Swaps in a minibinder against Porphyromonas dihydrofolate reductase

The binder covers a surface of Porphyromonas dihydrofolate reductase made mostly of beta strands near the C-terminal end, bordered by loops and a short helical stretch. Nothing here is measured at the bench: the structures and the effects on binding are all computed predictions.

Target sequence: MLKSIIVATDEHGAIGRNNTLMWHLRDDLKRFKELTTGHTIVMGRNTFNSLPNGPLPNRVNVVISSTIKEKEGIICFDTFEKASHYIEAQGEDELFIIGGGKLYGSTLDEADKLYLTVVHHSFPDADTFFPDWDPRNWDVLKIKHCQANEQNEYDSTFYELRRKKI

Starting binder, 72 residues: MRRSDRWFIYFIVEFFEQQLRGAKNPRKVLKEVYELMRSLDPETRERAYKRLRPVIEKYFGPSWVELFDRLR

Computed backbone of the complex, before any changes:
Amino acid sequence: MLKSIIVATDEHGAIGRNNTLMWHLRDDLKRFKELTTGHTIVMGRNTFNSLPNGPLPNRVNVVISSTIKEKEGIICFDTFEKASHYIEAQGEDELFIIGGGKLYGSTLDEADKLYLTVVHHSFPDADTFFPDWDPRNWDVLKIKHCQANEQNEYDSTFYELRRKKI
Amino acid sequence: MRRSDRWFIYFIVEFFEQQLRGAKNPRKVLKEVYELMRSLDPETRERAYKRLRPVIEKYFGPSWVELFDRLR
């Protein structure tokens, strides 16, 4: 089973401010939906609580938290290791880690793929950041530039990355 | 330099060279890289250009470097 991270950052690695995104990028949201639909998404409590309409449809929603109990539309585990083992046993071929900063920081070293969007803007009031990582450990499978327009506030670049084999 | 600039510059060079090794139409690959560079801010574009220049010369020769220099 592939363990994949999907994330959007600014030019300095910022991912959020007060548990919210600092941008609106319709095409990035569309790509997120296309990549994750039919798969399992894994998130922390703060990311789950930020979802305006609760669990995302057409995806298995897994939440990593020691405080959230089972409820309709989500599956809860207190560790990523327990969640990952359960998800693999269900026959999932690729799980998607969708945030937040704490979960990215604890899972990056075991991730097989990284779907990275870089927003070409700097948000100085950001309070949450993607962890430091070494691009030399990753093969690039795809690069796509997306120009700003009425539906996408900023220019952005999308990367599909795969961890290099030792 | 911004973290994202280092990531971008590393990957654009690696991607461009990877695409050229397998390319049926190397000029199409060059056009795609040119369009990607045009979308960058001037500082990031200049840094990417400096690292791409040797790759362009390697695969296309110095006359193509002159063409690419004019597109900056």
């Amino acid at each position: 089973m592939l363990k994949s991270i999907i994330v959007a950052t600014d030019e300095h690695g910022a991912i959020g401010r007060n548990n919210t995104l600092m941008w609106h990028l319709r095409d990035d949201l569309k790509r997120f939906k296309e990549l994750t639909t039919g798969h399992t998404i894994v998130m922390g409590r703060n990311t789950f609580n930020s979802l305006p309409n609760g669990p995302l449809p057409n995806r298995v929603n897994v939440v990593i938290s020691s405080t959230i109990k089972e409820k309709e539309g989500i599956i809860c585990f207190d560790t990523f290791e327990k969640a990952s083992h359960y998800i693999e046993a269900q026959g999932e071929d690729e799980l998607f880690i969708i945030g937040g900063g704490k979960l990215y920081g604890s899972t990056l070293d075991e991730a097989d793929k990284l779907y990275l969007t870089v927003v070409h803007h700097s948000f100085p009031d950001a309070d949450t950041f993607f962890p430091d990582w070494d691009p030399r450990n990753w093969d690039v499978l795809k690069i796509k530039h997306c120009q700003a327009n009425e539906q996408n506030e900023y220019d952005s670049t999308f990367y599909e990355l795969r961890r290099k084999k030792i | 330099m911004r973290r994202s600039d280092r990531w971008f510059i590393y990957f654009i060079v690696e991607f461009f060279e990877q695409q050229l090794r397998g390319a049926k139409n190397p000029r199409k690959v060059l056009k795609e890289v040119y369009e990607l560079m045009r979308s960058l801010d001037p500082e990031t574009r200049e840094r990417a250009y400096k690292r791409l220049r040797p790759v362009i010369e390697k695969y296309f020769g110095p006359s193509w470097v002159e063409l690419f220099d004019r597109l900056r």

In the starting model, binder helix 1 lays W7, F8, Y10, F11 and F15 across a largely nonpolar patch that includes target V118, W133, P135, V140, I143 and Y159. Binder L36 and S39, on helix 2, meet target H145, and the binder's N-terminus lies by target E11. Each mutant is built on the incumbent, the best design so far, and compared with it. Swaps always name binder residues.

Y10F/F11H/S39D gives a predicted loss and is dropped. In the incumbent, binder F11 rests against target W133, V140, Y159 and their neighbours, while binder Y10 and S39 hydrogen-bond to target K164 and H145, respectively. The mutant cannot be placed reliably. A polar histidine in that greasy patch is a plausible cause, but both hydrogen-bonding side chains change too.

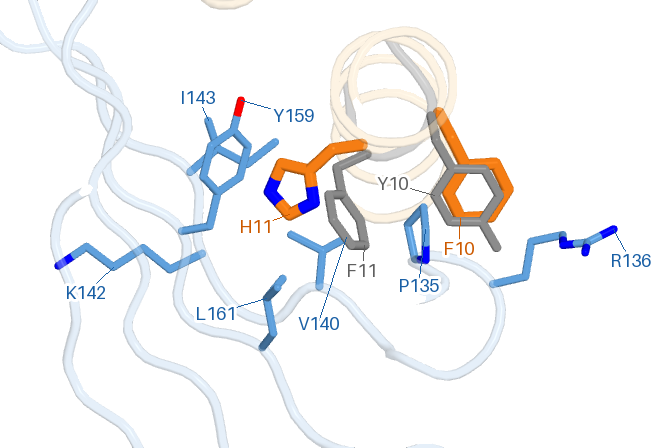
F11H and Y10F laid onto the incumbent's pose near target P135, R136, V140 and Y159, with old side chains gray, new ones orange and target residues blue. The close-ups each come from a single predicted structure, whose polar contacts are dashed; the text follows the consensus of the predictions, so the two can differ.

With L36N, predicted binding is improved. The helix 2 leucine leans on target I143 and H145, whereas the asparagine hydrogen-bonds to the H145 backbone. An amide suits exposed strand backbone, which probably explains the gain. Binder F8 also picks up target I143, and binder R3 reaches target H12. This mutant becomes the incumbent.

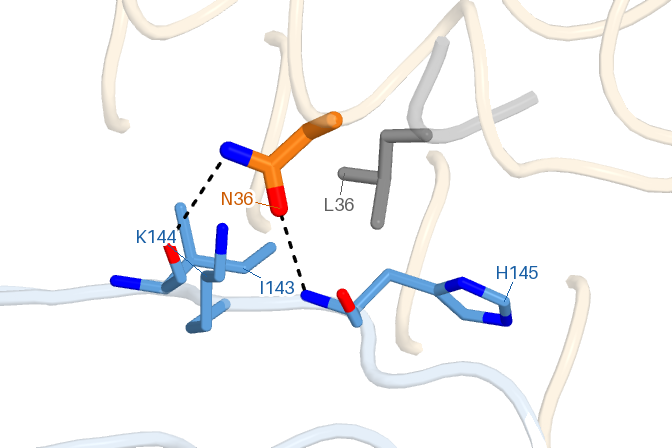
L36N beside target I143, K144 and H145.

F11M/F15W brings a large predicted gain. On helix 1, flexible M11 keeps target V140 and Y159 while giving up W133, P135 and L161. The broader W15 ring keeps target V140 and I143, adds L141 and K142, and hydrogen-bonds to the L141 backbone. Binder R2 also moves from target E11 to H120 and a salt bridge with D155. Wider coverage of the strand may be the benefit, though neither swap is tested alone. Both are carried forward.

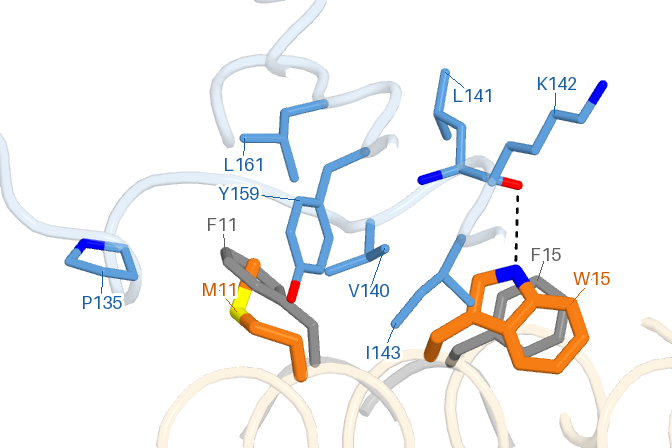
F11M and F15W with target V140, L141, K142, I143 and Y159.

Q18R/S39I comes out far behind in the prediction. Binder Q18, on helix 1, hydrogen-bonds to the backbone of target V140, and binder S39 bonds to target H145 and the Q147 backbone. Isoleucine has no hydroxyl, and arginine differs from glutamine in reach and charge. Either could disrupt these bonds, but the mutant has no trustworthy pose in which to check.

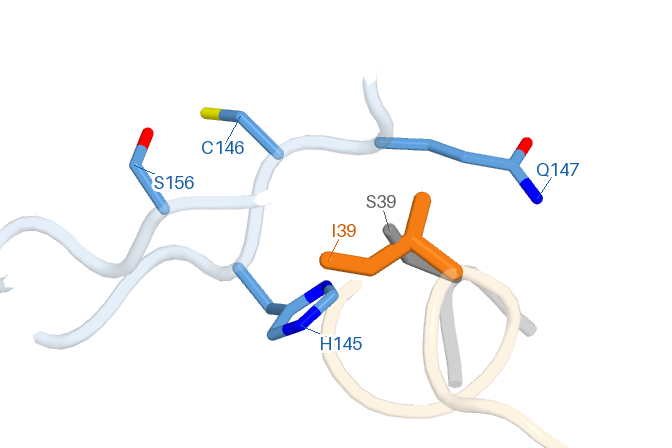
S39I superposed on the incumbent's pose, near target H145 and Q147.

F8Q is computed to be strongly unfavorable. The incumbent's F8 ring projects from helix 1 onto target I143, H145 and T157, and with glutamine the binder's placement becomes uncertain. As a lone swap, this pins the loss on position 8, most likely because a flexible polar amide cannot replace a flat nonpolar face.

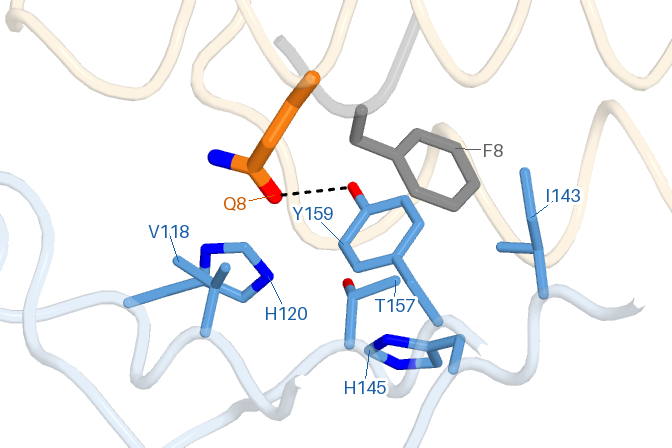
F8Q among target I143, H145, T157 and Y159.

For W7F, the predicted effect is positive. Both rings sit on helix 1 against target W133, P135 and Y159, so the contacts do not explain the difference. The smaller ring may simply fit this nonpolar spot more comfortably. F7 joins the incumbent.

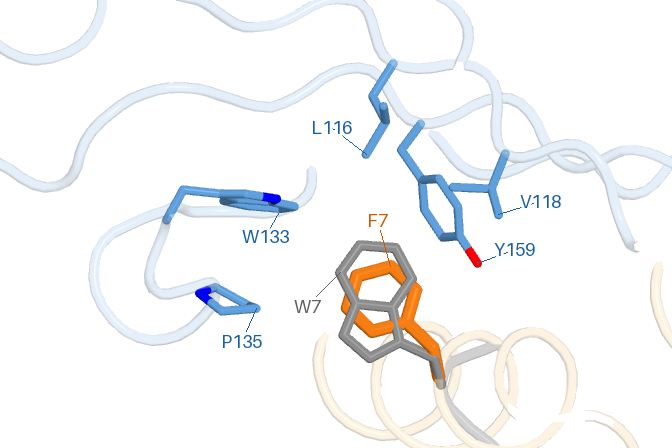
W7F next to target W133, P135 and Y159.

Y34K/E35D/R38S comes out ahead in the prediction. Of these helix 2 residues, only R38 grazes the target, at Q147, and none of the replacements makes a lasting contact. Binder S39 even loses its packing against target H145 and its backbone bond to Q147. The contacts offer no explanation for the gain, and the swaps pass into the incumbent together.

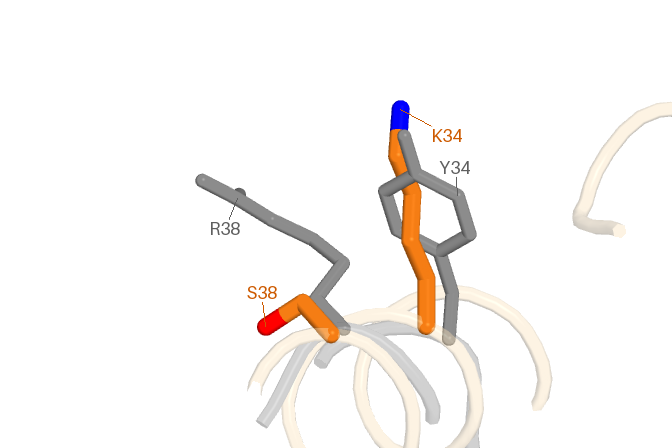
R38S and Y34K, with no target residue near enough to draw.

G22R/K31E/S39V reduces predicted binding. Binder positions 22 and 31 have no persistent target contact before or after. At position 39, serine's hydrogen bond to target H145 gives way to valine resting against H145 and Q147. The missing hydroxyl is the visible suspect, although the charge changes could also contribute.

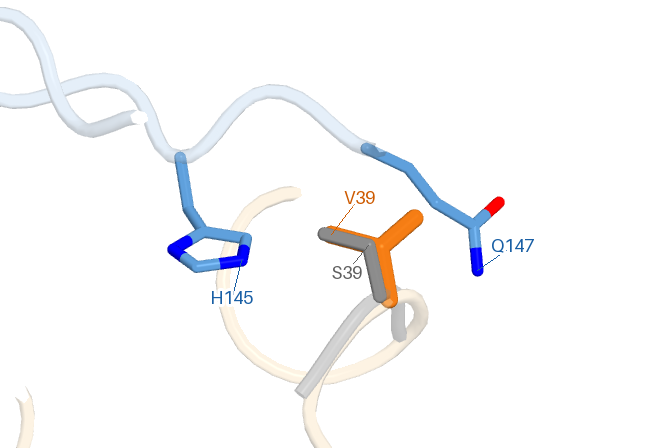
S39V alongside target H145 and Q147.

The predicted effect of F7L/S39R is negative. Binder F7 touches target V118, W133, P135 and Y159, while leucine keeps only P135. Binder R39 bonds to target Q147 in place of H145, and binder S4 loses its hydrogen bond to target E11. New contacts from binder Y10 and M11 around target P135 apparently do not compensate. The cost cannot be divided between the swaps.

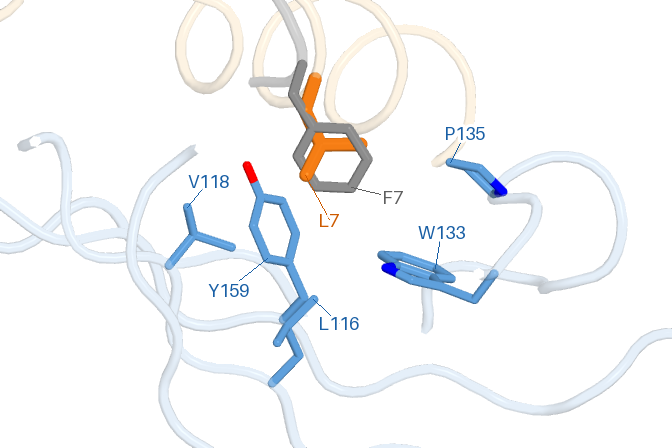
F7L with target V118, W133, P135 and Y159.

D5N/Y10W/W15R produces a large predicted loss. On helix 1, D5 only brushes target H120, and Y10 only brushes target P135 and R136, whereas W15 lies against target V140 and I143. No dependable pose emerges for the mutant. Putting a charge over those nonpolar side chains seems the likeliest problem, though extra bulk at position 10 may matter.

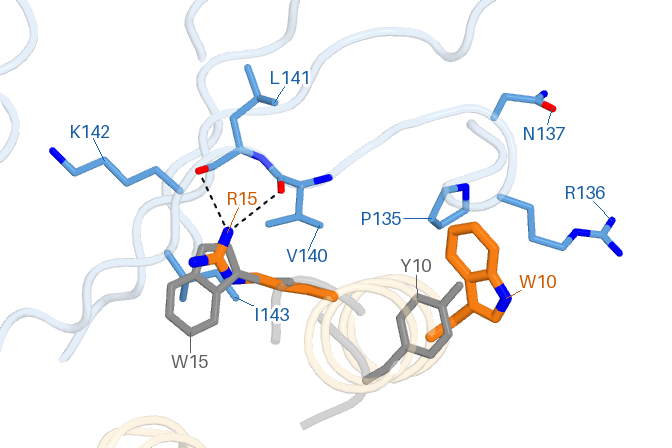
W15R and Y10W laid onto the incumbent's pose, by target P135, R136, V140 and I143.

With F8H, predicted binding is sharply reduced. Histidine keeps a flat ring where phenylalanine meets target I143, H145 and T157, yet the model no longer settles on a placement. Taken with F8Q, this suggests that ring shape is not enough and the side chain also has to be nonpolar.

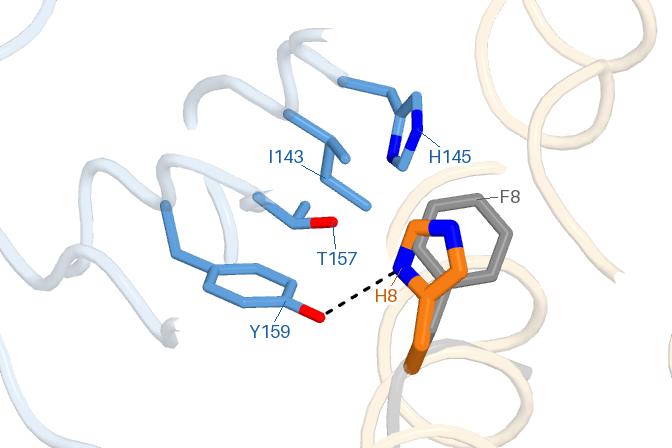
F8H facing target I143, H145, T157 and Y159.

N36L/D41P/R51Q is computed to be highly unfavorable. The incumbent's N36 hydrogen-bonds to the backbone of target I143 and H145, which a leucine side chain cannot do. Binder D41, in a loop, and R51, on helix 3, have no stable target contact. The mutant's pose is unresolved. The loss agrees with the earlier predicted gain from L36N, though proline might also distort the loop.

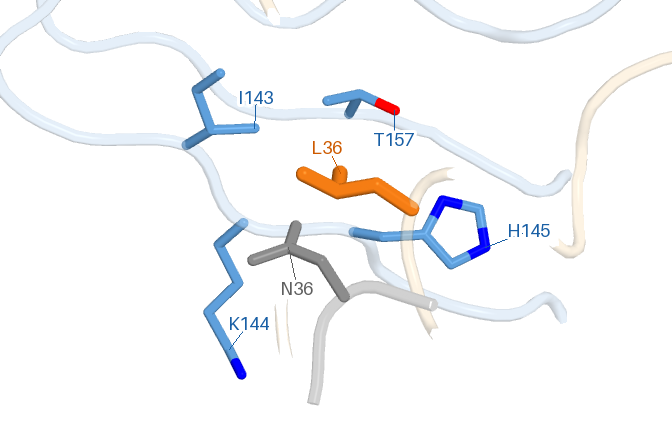
N36L near target I143, K144, H145 and T157.

F8H/S39V falls far behind the incumbent in the prediction. It removes both the phenyl ring against target I143, H145 and T157 and the hydroxyl bonded to H145, and it yields no reliable arrangement. F8H alone already gives a large predicted loss, so this mutant says little about the valine.

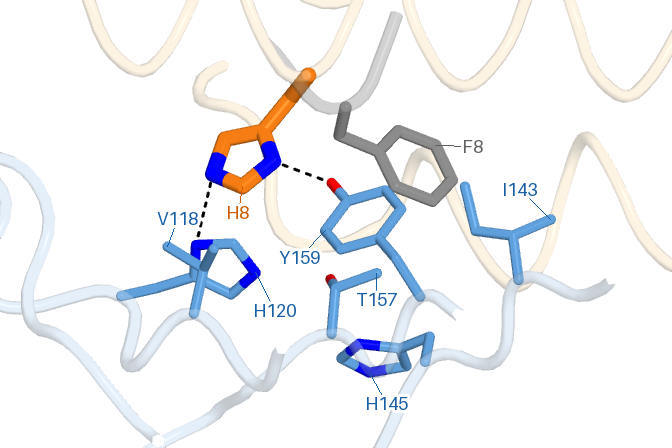
F8H with target V118, H120, I143, H145 and T157.

For F8H/W15F, the predicted effect is strongly negative. Both original helix 1 rings touch target I143, and binder W15 also covers target V140. The mutant's contacts cannot be read with confidence. Histidine at position 8 could account for the result by itself, leaving the effect of the smaller ring at 15 open.

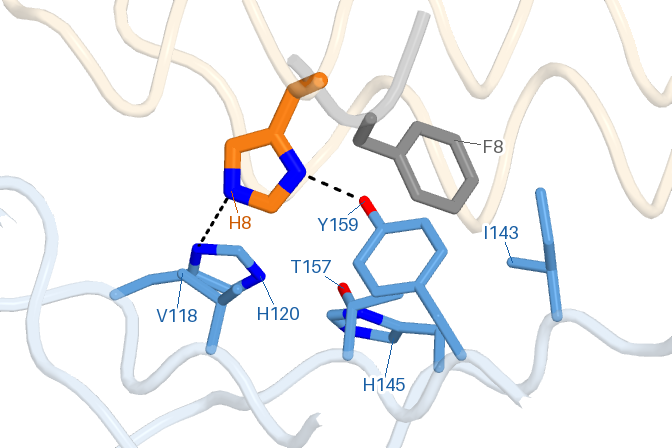
F8H amid target I143, H145, T157 and Y159.

N36A leads to a large predicted loss. Asparagine's hydrogen bonds to the backbone of target I143 and H145 disappear, and alanine hardly reaches either residue. Binder M11 also loses target V140. Since both leucine and alanine fare worse than asparagine as lone changes, the amide appears to be what fastens helix 2 to this strand.

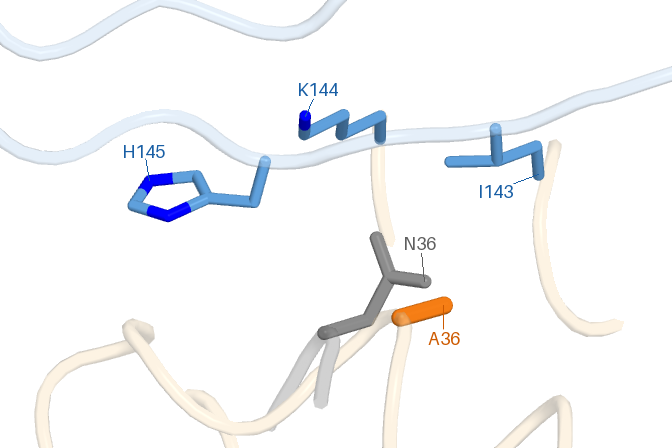
N36A opposite target I143, K144 and H145.

S39V/W64Y is computed to be unfavorable. Binder position 64, on helix 4, makes no sustained target contact with either ring. Valine again sits against target H145 and Q147 without serine's hydrogen bond to H145. Seeing the same exchange and outcome with different companion swaps strengthens the case for serine, without isolating it.

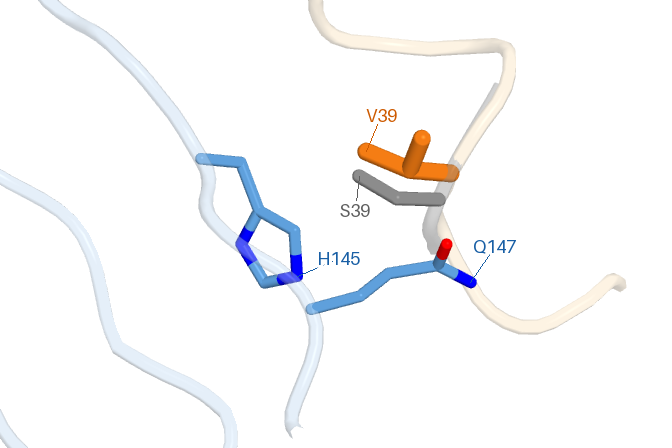
S39V by target H145 and Q147.

With R2T/W15D, predicted binding is greatly reduced. Binder R2, in the N-terminal loop, lies along target H120 and bonds to its backbone, and binder W15 covers target V140 and I143. The mutant has no credible placement. Threonine is probably too short for the first role, and small, charged aspartate poorly suited to the second, so either may be responsible.

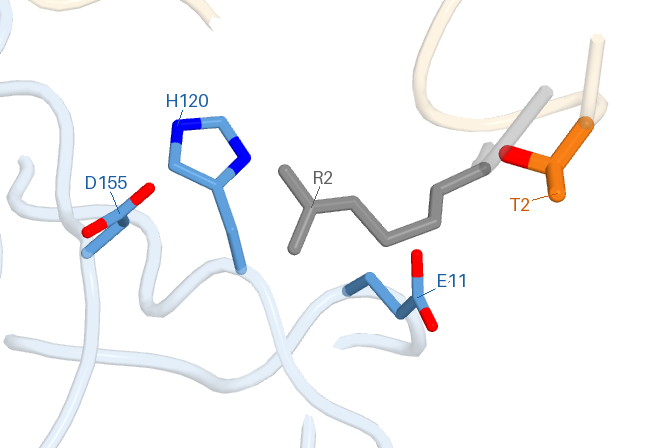
R2T superposed on the incumbent's pose, near target E11, H120 and D155.

Q19R comes out behind in the prediction. The helix 1 glutamine has only a glancing contact with target L141, and arginine finds no regular partner. So small a change in contacts does not explain the loss, and the incumbent stays.

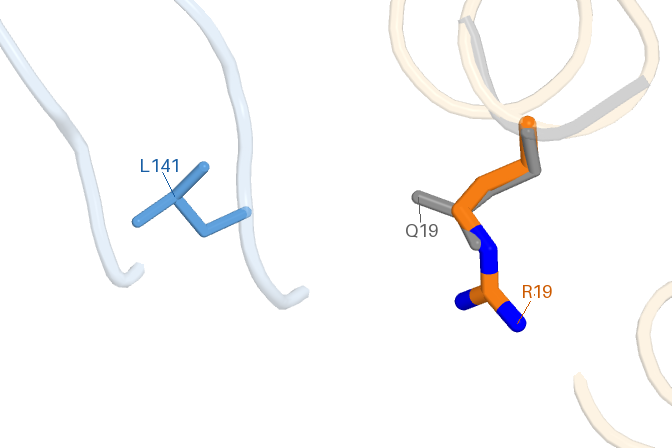
Q19R beside target L141.

The best design overall carries W7F/F11M/F15W/Y34K/E35D/L36N/R38S. It comes out far ahead of the start in the prediction, and its interface is modelled with confidence.

Final binder: MRRSDRFFIYMIVEWFEQQLRGAKNPRKVLKEVKDNMSSLDPETRERAYKRLRPVIEKYFGPSWVELFDRLR

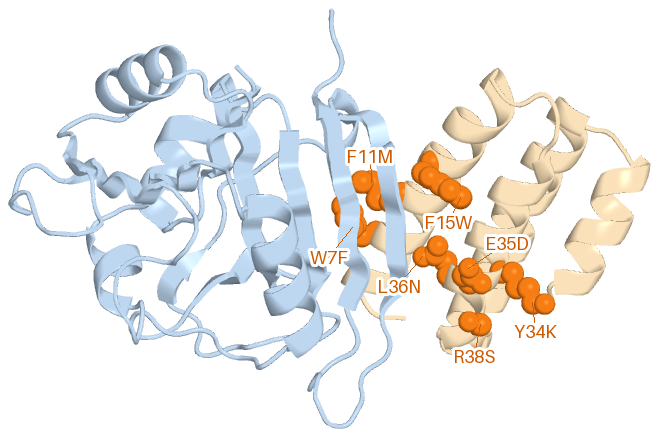
The whole final complex, with the target pale blue, the binder pale orange and side chains that differ from the start as orange spheres.

Against this target, the predictions favor a nonpolar face on binder helix 1. F7 covers target V118, W133, P135 and Y159; F8 covers target I143, H145 and T157; M11 covers target V140, Y159 and L161; and W15 covers target V140 and I143, with binder I12 also against I143. Lone swaps support phenylalanine over tryptophan at 7, and over glutamine or histidine at 8. M11 and W15 are supported as a pair, and the tryptophan's bond to target L141 does not persist in the final model.

Around that face, the predictions favor side chains that make hydrogen bonds. The clearest case is binder N36, whose amide meets the backbone of target I143 and H145. Binder S39 bonds to target H145, Q18 to the backbone of target V140, and R2 to the backbone of target H120, although these are only ever swapped alongside other residues. Binder R3 and S4 hold target E11 and are untested.

The predictions argue against polar residues at binder position 8 and against leucine or alanine at 36. Less certainly, they disfavor a charge at 15, leucine at 7, histidine at 11 and losing the hydroxyl at 39. Arginine at 19 is disfavored and the combination of K34, D35 and S38 is favored, for reasons the contacts do not reveal.